The target was the PAS/PAC sensor hybrid histidine kinase from Fimbriimonas ginsengisoli.

Target sequence: MKVLVCHRNKAVLHMARINAEKHGVEVTVAKNGNEVLMLGRISRPDVIVLGNDLEKPSTDETVKMLKAEPTLRGVEVVITKGLLPDLFGTKKRFPFPWNKSAIS

Starting antibody Fv, with the heavy chain (HC) and light chain (LC) each numbered sequentially: VH: QVQLVESGGGVVQPGRSLRLSCAASGFTLSDFSMHWVRQAPGKGLEWVAVIMRDESVKSYIESVKGRFTISRDNSKNTLYLQMNSLRVEDTAVYYCALLGNIDYDLAGNWGQGTLVTVSS VL: DVVMTQSPLSLAVTLGQPASISCRSTQSLPYLDINYQLNWFQQRPGQSPRRLIYKASNRASGVPDRFSGSESGTDFTLKISRVEAEDVGLYYCMQTVQVPYTFGQGTKVEIK

Co-folded model of the target and the binder:
């Protein structure tokens, strides 16, 4: 499984890589919506995880850009709602909706 | 413009096999996660399986693991469900569906369904 | 697994009167934006399901404005402002937060 994670906080992106490796998920990270498009075309993810607070472009603008991209319009998008994946170690570190059992 | 058409349902005895097909038109099937959902007569909807854009990534409900295989043929733009070791409780109308994607004009599209009856 | 619980399971409504269906998820959705993950489907008698609402509150294309969805925490509501004869059928909420995807039990809406 390939996942693209976009969040403007570098610590969140770092934690996403660590947690993805722990669960056997291939992760690519992006800092903004323009990187999401660029890296999405290259990595061909199954799932894109977006922060709900992206800027220039916003989260909503990024979703519109993805819809307009022929090879990405069918990708599943998950948006975090005011919750950051465990920046301070206070919550479970499973930021993705998919797990390894998909293959069993 | 988007259309999903299921076929391959029928009446079979327990322990037998069936292969369901879902022919897609109006979109490229391999760009989307594709799902099977079933509905037993007089019962609610039950999600069964998904195949991701990466066709090696699949997931199933526990009750069908090891018996059912979801797959696709990109050259035919067709989704499949191979159902082995069928049981009476597998009796249902089976739908293929677009779920969980960002294009909500395409999302929520379901086929007409195909009936599978497993009985002696 | 995430459990979706619908209430009521059956609802008889006089034509032109409002109807309200609730759906509650278990507290297993703390990580994700539930708005993107909660859907409402309508299944008319003898037909395939169709999407009414996505992201908890957004009407799908072609859905009449008498249908609306709302959320409060883990509680989700589908409302029909004035029930019409064509609204008879089954209604399901569905979560796509995590696999396996799960539906509520369904709510049967009838005209009285």
């Amino acid at each position: 499984m390939k996942v693209l994670v976009c969040h403007r906080n570098k610590a969140v992106l770092h934690m996403a890589r660590i947690n993805a490796e722990k669960h056997g998920v291939e992760v690519t990270v992006a800092k903004n919506g323009n990187e999401v498009l660029m890296l999405g075309r290259i990595s061909r993810p199954d799932v894109i995880v977006l922060g709900n607070d992206l800027e220039k472009p916003s989260t909503d603008e990024t979703v519109k850009m993805l819809k307009a991209e022929p090879t990405l319009r069918g990708v599943e998008v998950v948006i975090t709602k005011g919750l950051l994946p465990d920046l301070f170690g206070t919550k479970k570190r499973f930021p993705f909706p998919w797990n390894k059992s998909a293959i069993s | 413009q988007v259309q999903l058409v299921e076929s391959g349902g029928g009446v079979v005895q327990p322990g037998r096999s069936l292969r369901l097909s879902c022919a897609a038109s109006g979109f490229t099937l391999s760009d989307f996660s594709m799902h099977w959902v079933r509905q037993a007569p007089g019962k609610g909807l039950e999600w069964v399986a998904v195949i991701m854009r990466d066709e090696s990534v699949k997931s199933y409900i526990e009750s069908v693991k090891g018996r059912f295989t979801i797959s696709r043929d990109n050259s035919k733009n067709t989704l499949y469900l191979q159902m082995n070791s069928l049981r009476v409780e597998d009796t249902a109308v089976y739908y293929c569906a677009l779920l969980g994607n960002i294009d909500y004009d395409l999302a929520g599209n379901w086929g007409q369904g195909t009936l599978v009856t497993v009985s002696s | 697994d995430v459990v979706m619980t619908q209430s009521p399971l059956s609802l008889a409504v006089t034509l032109g009167q409002p109807a309200s269906i609730s759906c509650r998820s278990t507290q297993s959705l703390p990580y994700l934006d539930i708005n993107y993950q909660l859907n409402w489907f309508q299944q008319r008698p003898g037909q395939s399901p169709r999407r009414l609402i996505y992201k908890a509150s957004n009407r799908a294309s072609g859905v009449p404005d008498r249908f609306s969805g709302s959320e409060s925490g883990t509680d989700f509501t589908l409302k029909i402002s004035r029930v019409e004869a064509e609204d008879v059928g089954l209604y399901y909420c569905m979560q796509t937060v995590q696999v396996p995807y799960t539906f509520g039990q369904g709510t049967k809406v009838e005209i009285k």

Every structure and outcome here came from computation, and none was measured in an experiment.

## Trial 1: HC S33N and S59P

HC S33N and S59P, placed in the starting design, shifted predicted binding unfavorably. Asn33 kept serine's contact with target Glu76 and added hydrogen bonds to it and to the target's Asp46 backbone. Pro59 touched target Trp98 as well as Ala102. These added contacts did not explain the decline.

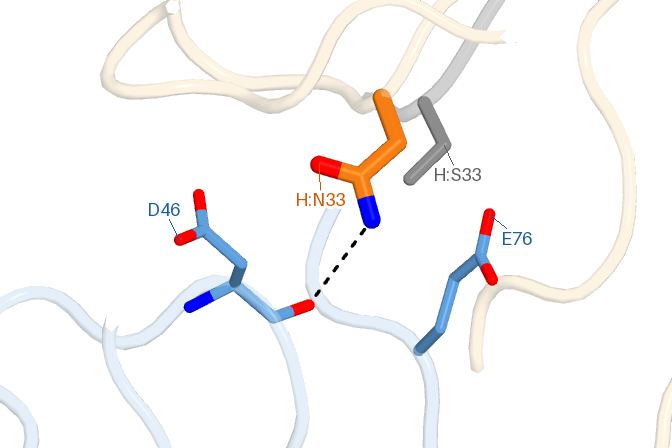
HC S33N beside target Asp46 and Glu76, with the old side chain gray, the new one orange and target residues blue. Dashes in these pictures mark polar contacts in a single prediction; the text goes by what most predictions agree on, which may be fewer bonds.

## Trial 2: HC S33G and G108D

With HC S33G and G108D, modelled binding appeared greatly diminished, and the complex could not be placed reliably. Glycine removed the side chain that had rested against target Glu76. Gly108 had no consistent target contact, but aspartate there might have strained CDR-H3. Either mutation could have been responsible.

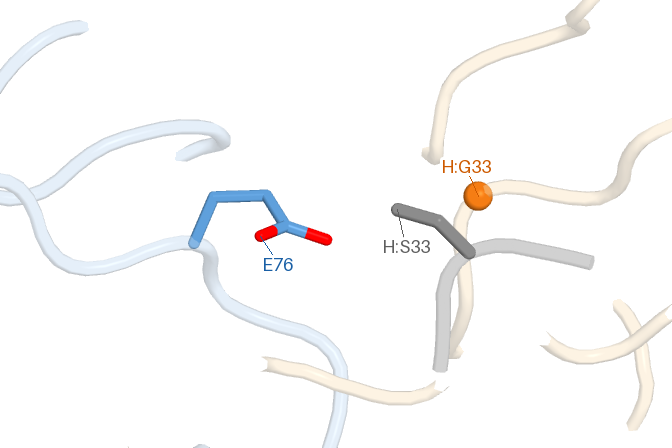
HC S33G beside target Glu76.

## Trial 3: LC Q37Y

According to the prediction, LC Q37Y made the binder no better or worse at holding the target. Gln37 had only grazed target Val77 and Val78, whereas tyrosine lay against Pro95 and hydrogen-bonded to the Ile79 backbone. HC Arg53 gained a salt bridge to target Asp46 but lost hydrogen bonds, so the changes may have cancelled.

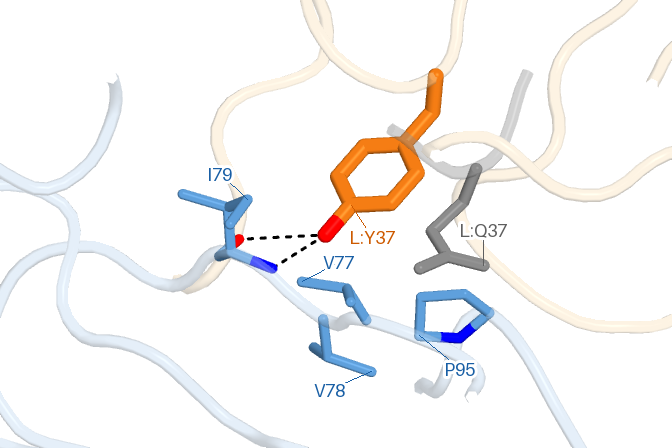
LC Q37Y with target Val77, Val78, Ile79 and Pro95.

## Trial 4: LC Y31S and Y36F

Set against the running best, still the starting design, the LC Y31S and Y36F variant was far inferior in predicted binding. Tyr31 had leaned on target Lys92 and Tyr36 on Ile79. The variant had no dependable binding geometry, so I could not tell whether losing the first ring or the second hydroxyl mattered more.

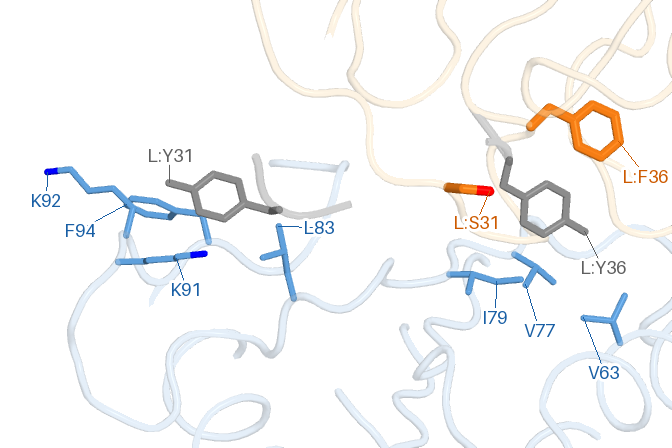
LC Y31S and Y36F overlaid on the earlier pose, with target Ile79 and Lys92.

## Trial 5: HC F32D and LC N35W

Placing HC F32D and LC N35W in the running best shifted predicted binding very unfavorably, leaving the pose uncertain. Phe32 had covered target Arg73 and Gly74, a surface that a short aspartate would struggle to match. Asn35 had made no regular contact, though bulky tryptophan could have crowded its surroundings.

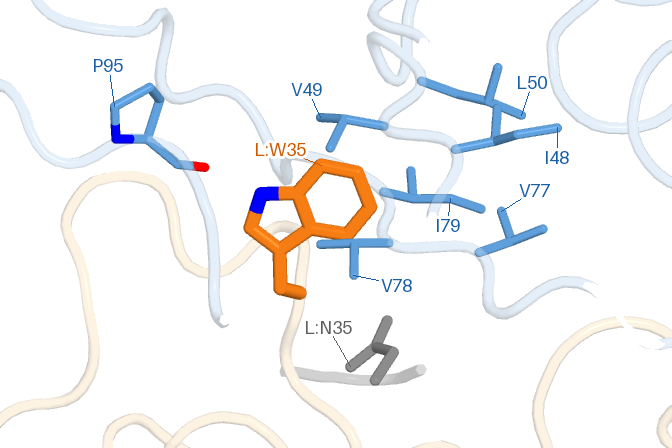
LC N35W overlaid on the earlier pose, with target Val77, Val78, Ile79 and Pro95.

## Trial 6: HC F32Y and R53T

In the presence of HC F32Y and R53T, computed binding appeared sharply diminished, with no trustworthy pose. Arg53 had hydrogen-bonded to the target backbone at Pro45 and Thr71 and lain against Val75. Threonine was probably too short for that job, though tyrosine's extra hydroxyl near target Arg73 and Gly74 could also have contributed.

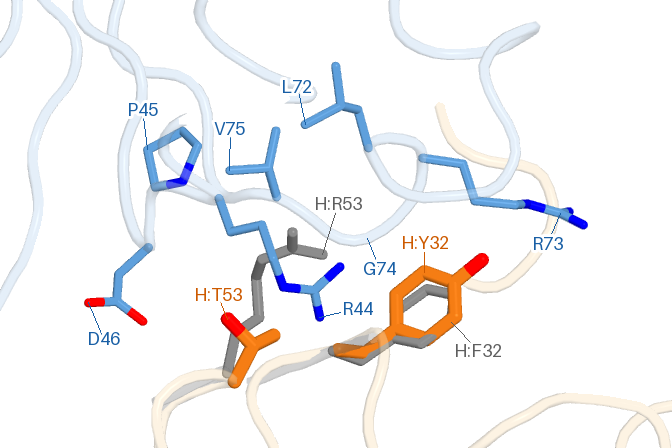
HC F32Y and R53T overlaid on the earlier pose, with target Pro45, Arg73, Gly74 and Val75.

## Trial 7: HC D54V and G100E

The model predicted that HC D54V and G100E made the binder much worse at holding the target, and it settled on no clear pose. Asp54 had hydrogen-bonded through its backbone to target Asp46, despite their like charges. Valine removed that repulsion but offered no polar side chain. Meanwhile, Glu100 put a new acid where glycine had brushed target Glu76, another plausible cause.

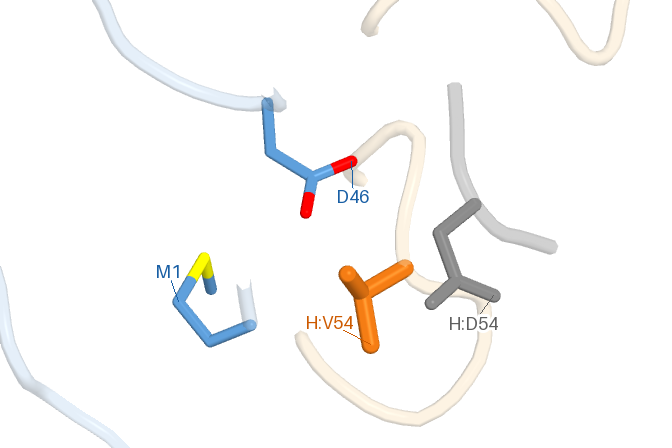
HC D54V with target Met1 and Asp46.

## Trial 8: LC Q98N

The LC Q98N variant was indistinguishable from the running best in predicted binding. The shorter amide hardly reached target Pro97, which glutamine had rested against, and HC Arg53 lost its backbone hydrogen bond to target Asp46. Neither contact seemed essential.

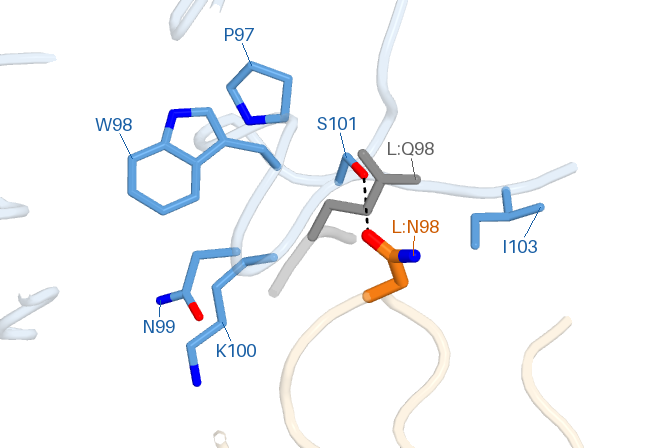
LC Q98N with target Pro97 and Trp98.

## Trial 9: HC I102Y and LC Q37F

HC I102Y and LC Q37F, added to the running best, left predicted binding about where it was. Ile102 had nestled among target Leu66, Lys67, Arg73 and Val77, while tyrosine met Gly74 and Glu76 in a shifted pose. Phe37 reached target Val78 and Pro95. The rings appeared to trade one fit for a comparable one.

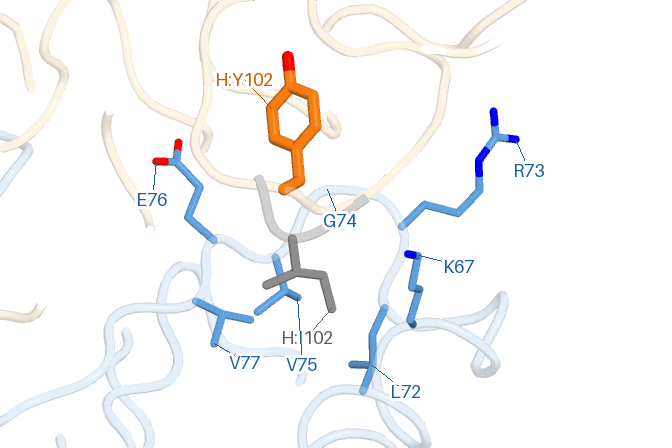
HC I102Y with target Lys67, Arg73, Gly74, Glu76 and Val77.

## Trial 10: HC R53E and S59A

With HC R53E and S59A, modelled binding appeared greatly diminished, and the docking became unreliable. Arg53 had sat near the like charge of target Arg44, so glutamate looked attractive. However, it could not donate arginine's hydrogen bonds to the target backbone, and it brought an acid near target Asp46. That seemed a likelier cause than trimming Ser59 beside target Ala102, though neither was tested alone.

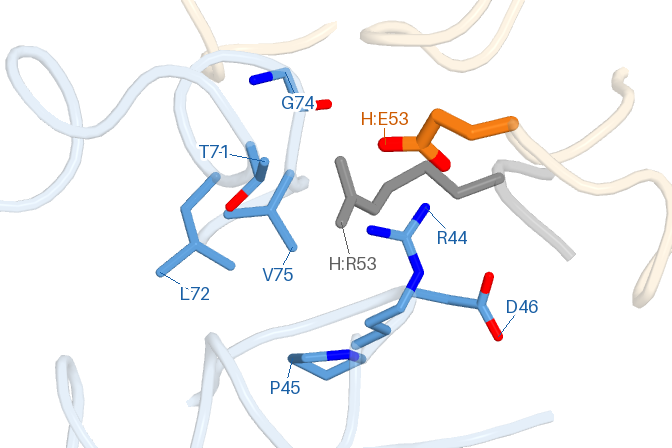
HC R53E overlaid on the earlier pose, with target Arg44, Pro45, Asp46 and Thr71.

## Trial 11: HC F32Q and L106W

According to the prediction, HC F32Q and L106W made the binder worse at holding the target. Glutamine removed the ring over target Arg73 and Gly74, while tryptophan added bulk where leucine had just skimmed Arg73. Without a credible pose, their effects could not be separated.

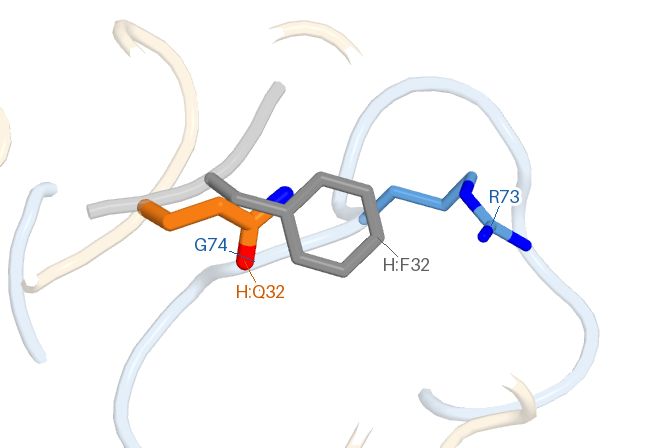
HC F32Q with target Arg73 and Gly74.

## Trial 12: HC D54S and LC L29P

Compared with the running best, the HC D54S and LC L29P variant was superior in predicted binding, and both mutations were carried forward. Ser54 kept the backbone hydrogen bond to target Asp46 and replaced the like-charge pairing with a further hydrogen bond. A neutral hydroxyl plausibly suited that acid better than aspartate or valine did.

Neither residue at LC position 29 held a lasting target contact, but proline might have shaped CDR-L1, so serine could not take sole credit. Elsewhere, LC Val99 and Tyr101 picked up target Phe96, while LC contacts with target Pro97 and Trp98 were lost.

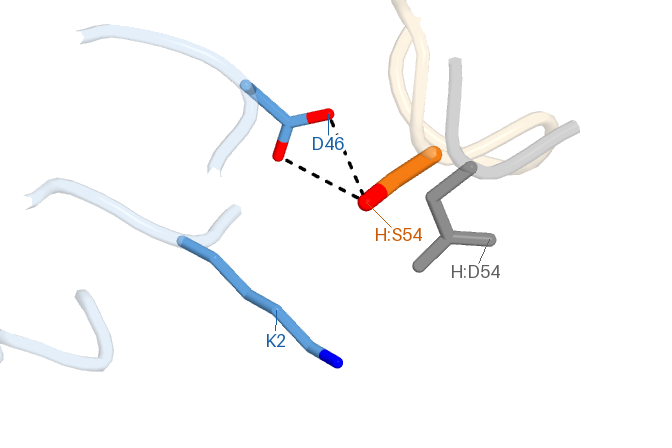
HC D54S with target Lys2 and Asp46.

## Trial 13: HC N101P and LC I34P

HC N101P and LC I34P, placed in the new running best, shifted predicted binding unfavorably. Asn101 had grazed target Glu76 and Val77, and Ile34 had no stable contact. Pro101 met target Val77 and Pro34 met target Lys81, but HC Ile102 lost its own contact with Val77. Proline restricts the backbone and lacks an amide hydrogen, which might have hurt either loop.

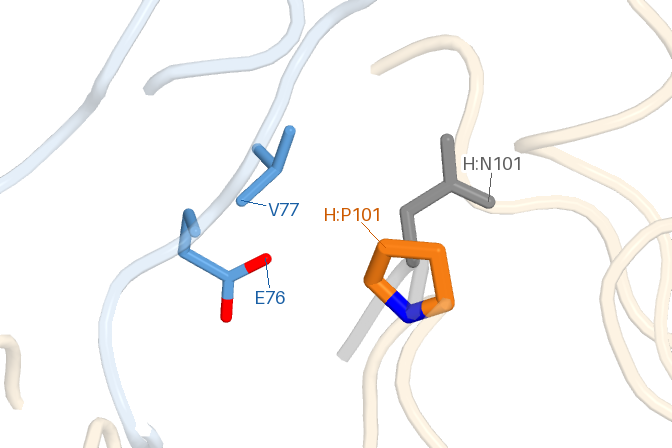
HC N101P with target Glu76 and Val77.

## Trial 14: HC S33E

In the presence of HC S33E, computed binding appeared severely diminished, with no convincing pose. Serine had been in light contact with target Gly74 and Glu76, so a longer, negative side chain probably met crowding or repulsion from Glu76. With the asparagine and glycine variants also faring worse, this suggested a narrow tolerance here.

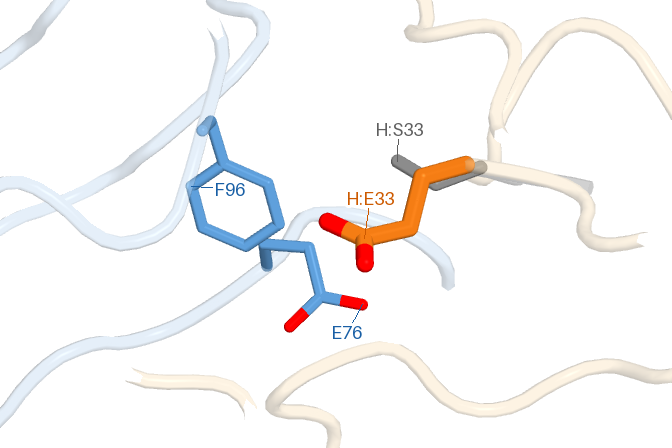
HC S33E overlaid on the earlier pose, with target Glu76 and Phe96.

## Trial 15: HC N101G and LC Q37Y

The prediction had HC N101G and LC Q37Y making the binder no better or worse at holding the target. Gly101 hydrogen-bonded through its backbone to target Glu76, and HC Ile102 and Asp103 gained backbone bonds to target Arg73. Tyr37 pressed against target Val78 and again bonded to the Ile79 backbone. The richer contacts did not explain the flat result.

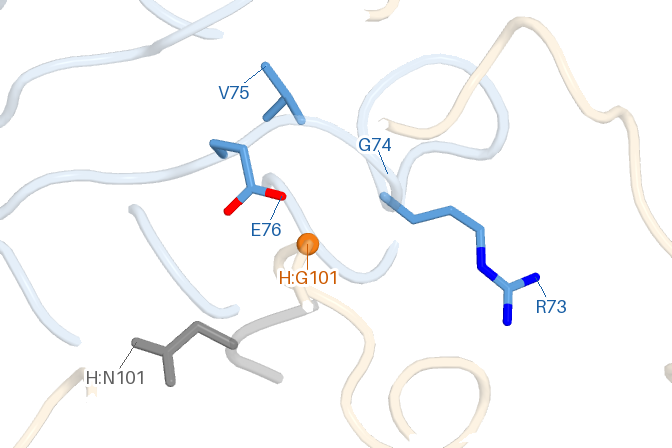
HC N101G with target Arg73, Gly74, Val75 and Glu76, the old binder overlaid on the new pose.

## Trial 16: HC D105N

Set against the running best, the HC D105N variant showed essentially the same predicted binding. Aspartate had only brushed target Lys67, and asparagine made no persistent contact. That charge apparently contributed little, as did the lost contact between LC Tyr101 and target Phe96.

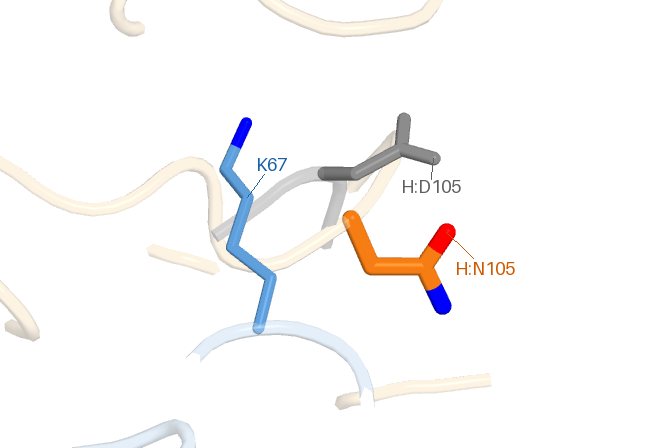
HC D105N beside target Lys67.

## Trial 17: LC D33L

LC D33L, placed in the running best, shifted predicted binding favorably and was carried forward. Asp33 had contacted target Ile79 and Lys81 in the starting design but no longer had a consistent partner. Leucine settled against target Val78, and its neighbors LC Leu32 and Ile34 formed backbone-to-backbone hydrogen bonds with target Lys81 and Ile79, respectively.

Replacing a charge with a hydrophobic side chain probably helped CDR-L1 lie along this nonpolar target strand. HC Val50 also gained target Pro97, while LC contacts from Tyr36 to target Ile79 and from Val99 and Tyr101 to target Phe96 disappeared.

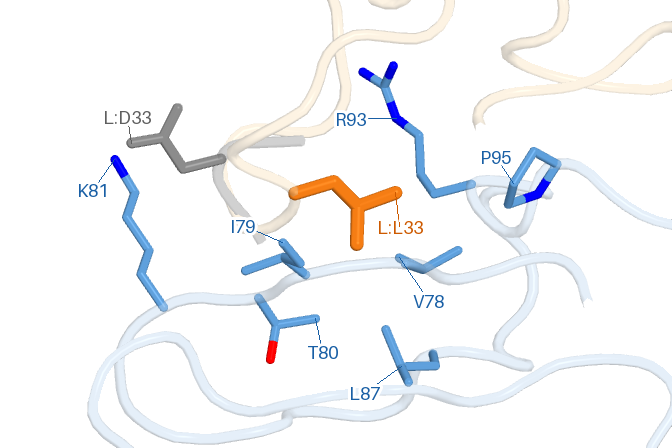
LC D33L with target Val78, Ile79 and Lys81.

## Trial 18: HC S56F

With HC S56F, modelled binding appeared diminished. Serine had skimmed target Ile103, and phenylalanine only skimmed target Met1. The ring found little to bury itself against, though the contacts gave no clear reason for the decline.

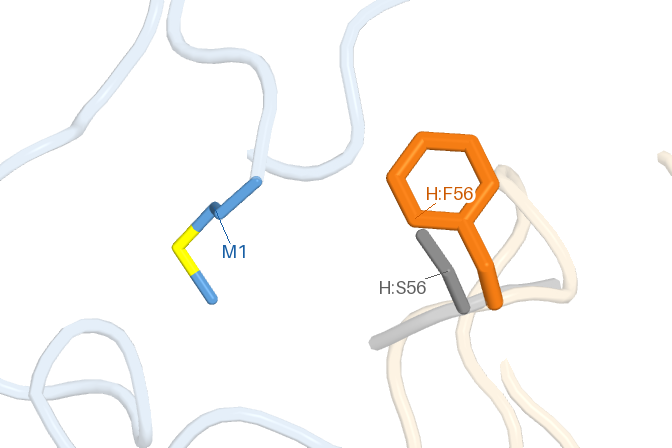
HC S56F beside target Met1.

## What the target wanted

The overall best came from trial 17 and carried HC D54S, LC L29P and LC D33L. Its predicted binding was far better than the starting design's, with a confidently modelled interface.

Final sequence: VH: QVQLVESGGGVVQPGRSLRLSCAASGFTLSDFSMHWVRQAPGKGLEWVAVIMRSESVKSYIESVKGRFTISRDNSKNTLYLQMNSLRVEDTAVYYCALLGNIDYDLAGNWGQGTLVTVSS VL: DVVMTQSPLSLAVTLGQPASISCRSTQSPPYLLINYQLNWFQQRPGQSPRRLIYKASNRASGVPDRFSGSESGTDFTLKISRVEAEDVGLYYCMQTVQVPYTFGQGTKVEIK

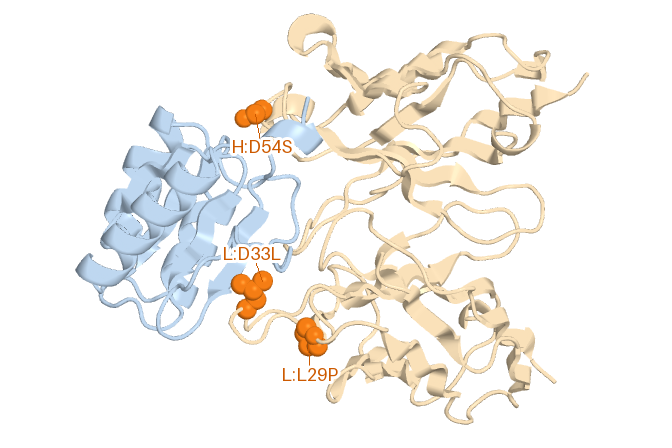
The final complex, with the target pale blue, the binder pale orange and side chains that differ from the start as orange spheres.

Around target Asp46, the predictions favored a long hydrogen-bond donor, arginine, at HC 53 and a small neutral hydroxyl at HC 54. They also favored keeping HC Phe32 over target Arg73 and Gly74. All three preferences rested on paired mutations and remained inferences.

Along target Val78 to Lys81, the predictions favored a hydrophobic side chain at LC 33, flanked by backbone hydrogen bonds from LC 32 and 34. This was the only gain isolated to one mutation. Nonpolar contacts completed the modelled interface, with HC Ile102 against target Val77 and with HC Val50, HC Met52 and LC Val99 against target Pro97.

The predictions argued against glutamate at HC 33 near target Glu76 and phenylalanine at HC 56. Less certainly, they disfavored acids at HC 53 and 100, the prolines at HC 101 and LC 34, and changing LC Tyr31 and Tyr36 together. Aromatic rings at LC 37 were tolerated, but their extra contacts brought no predicted gain.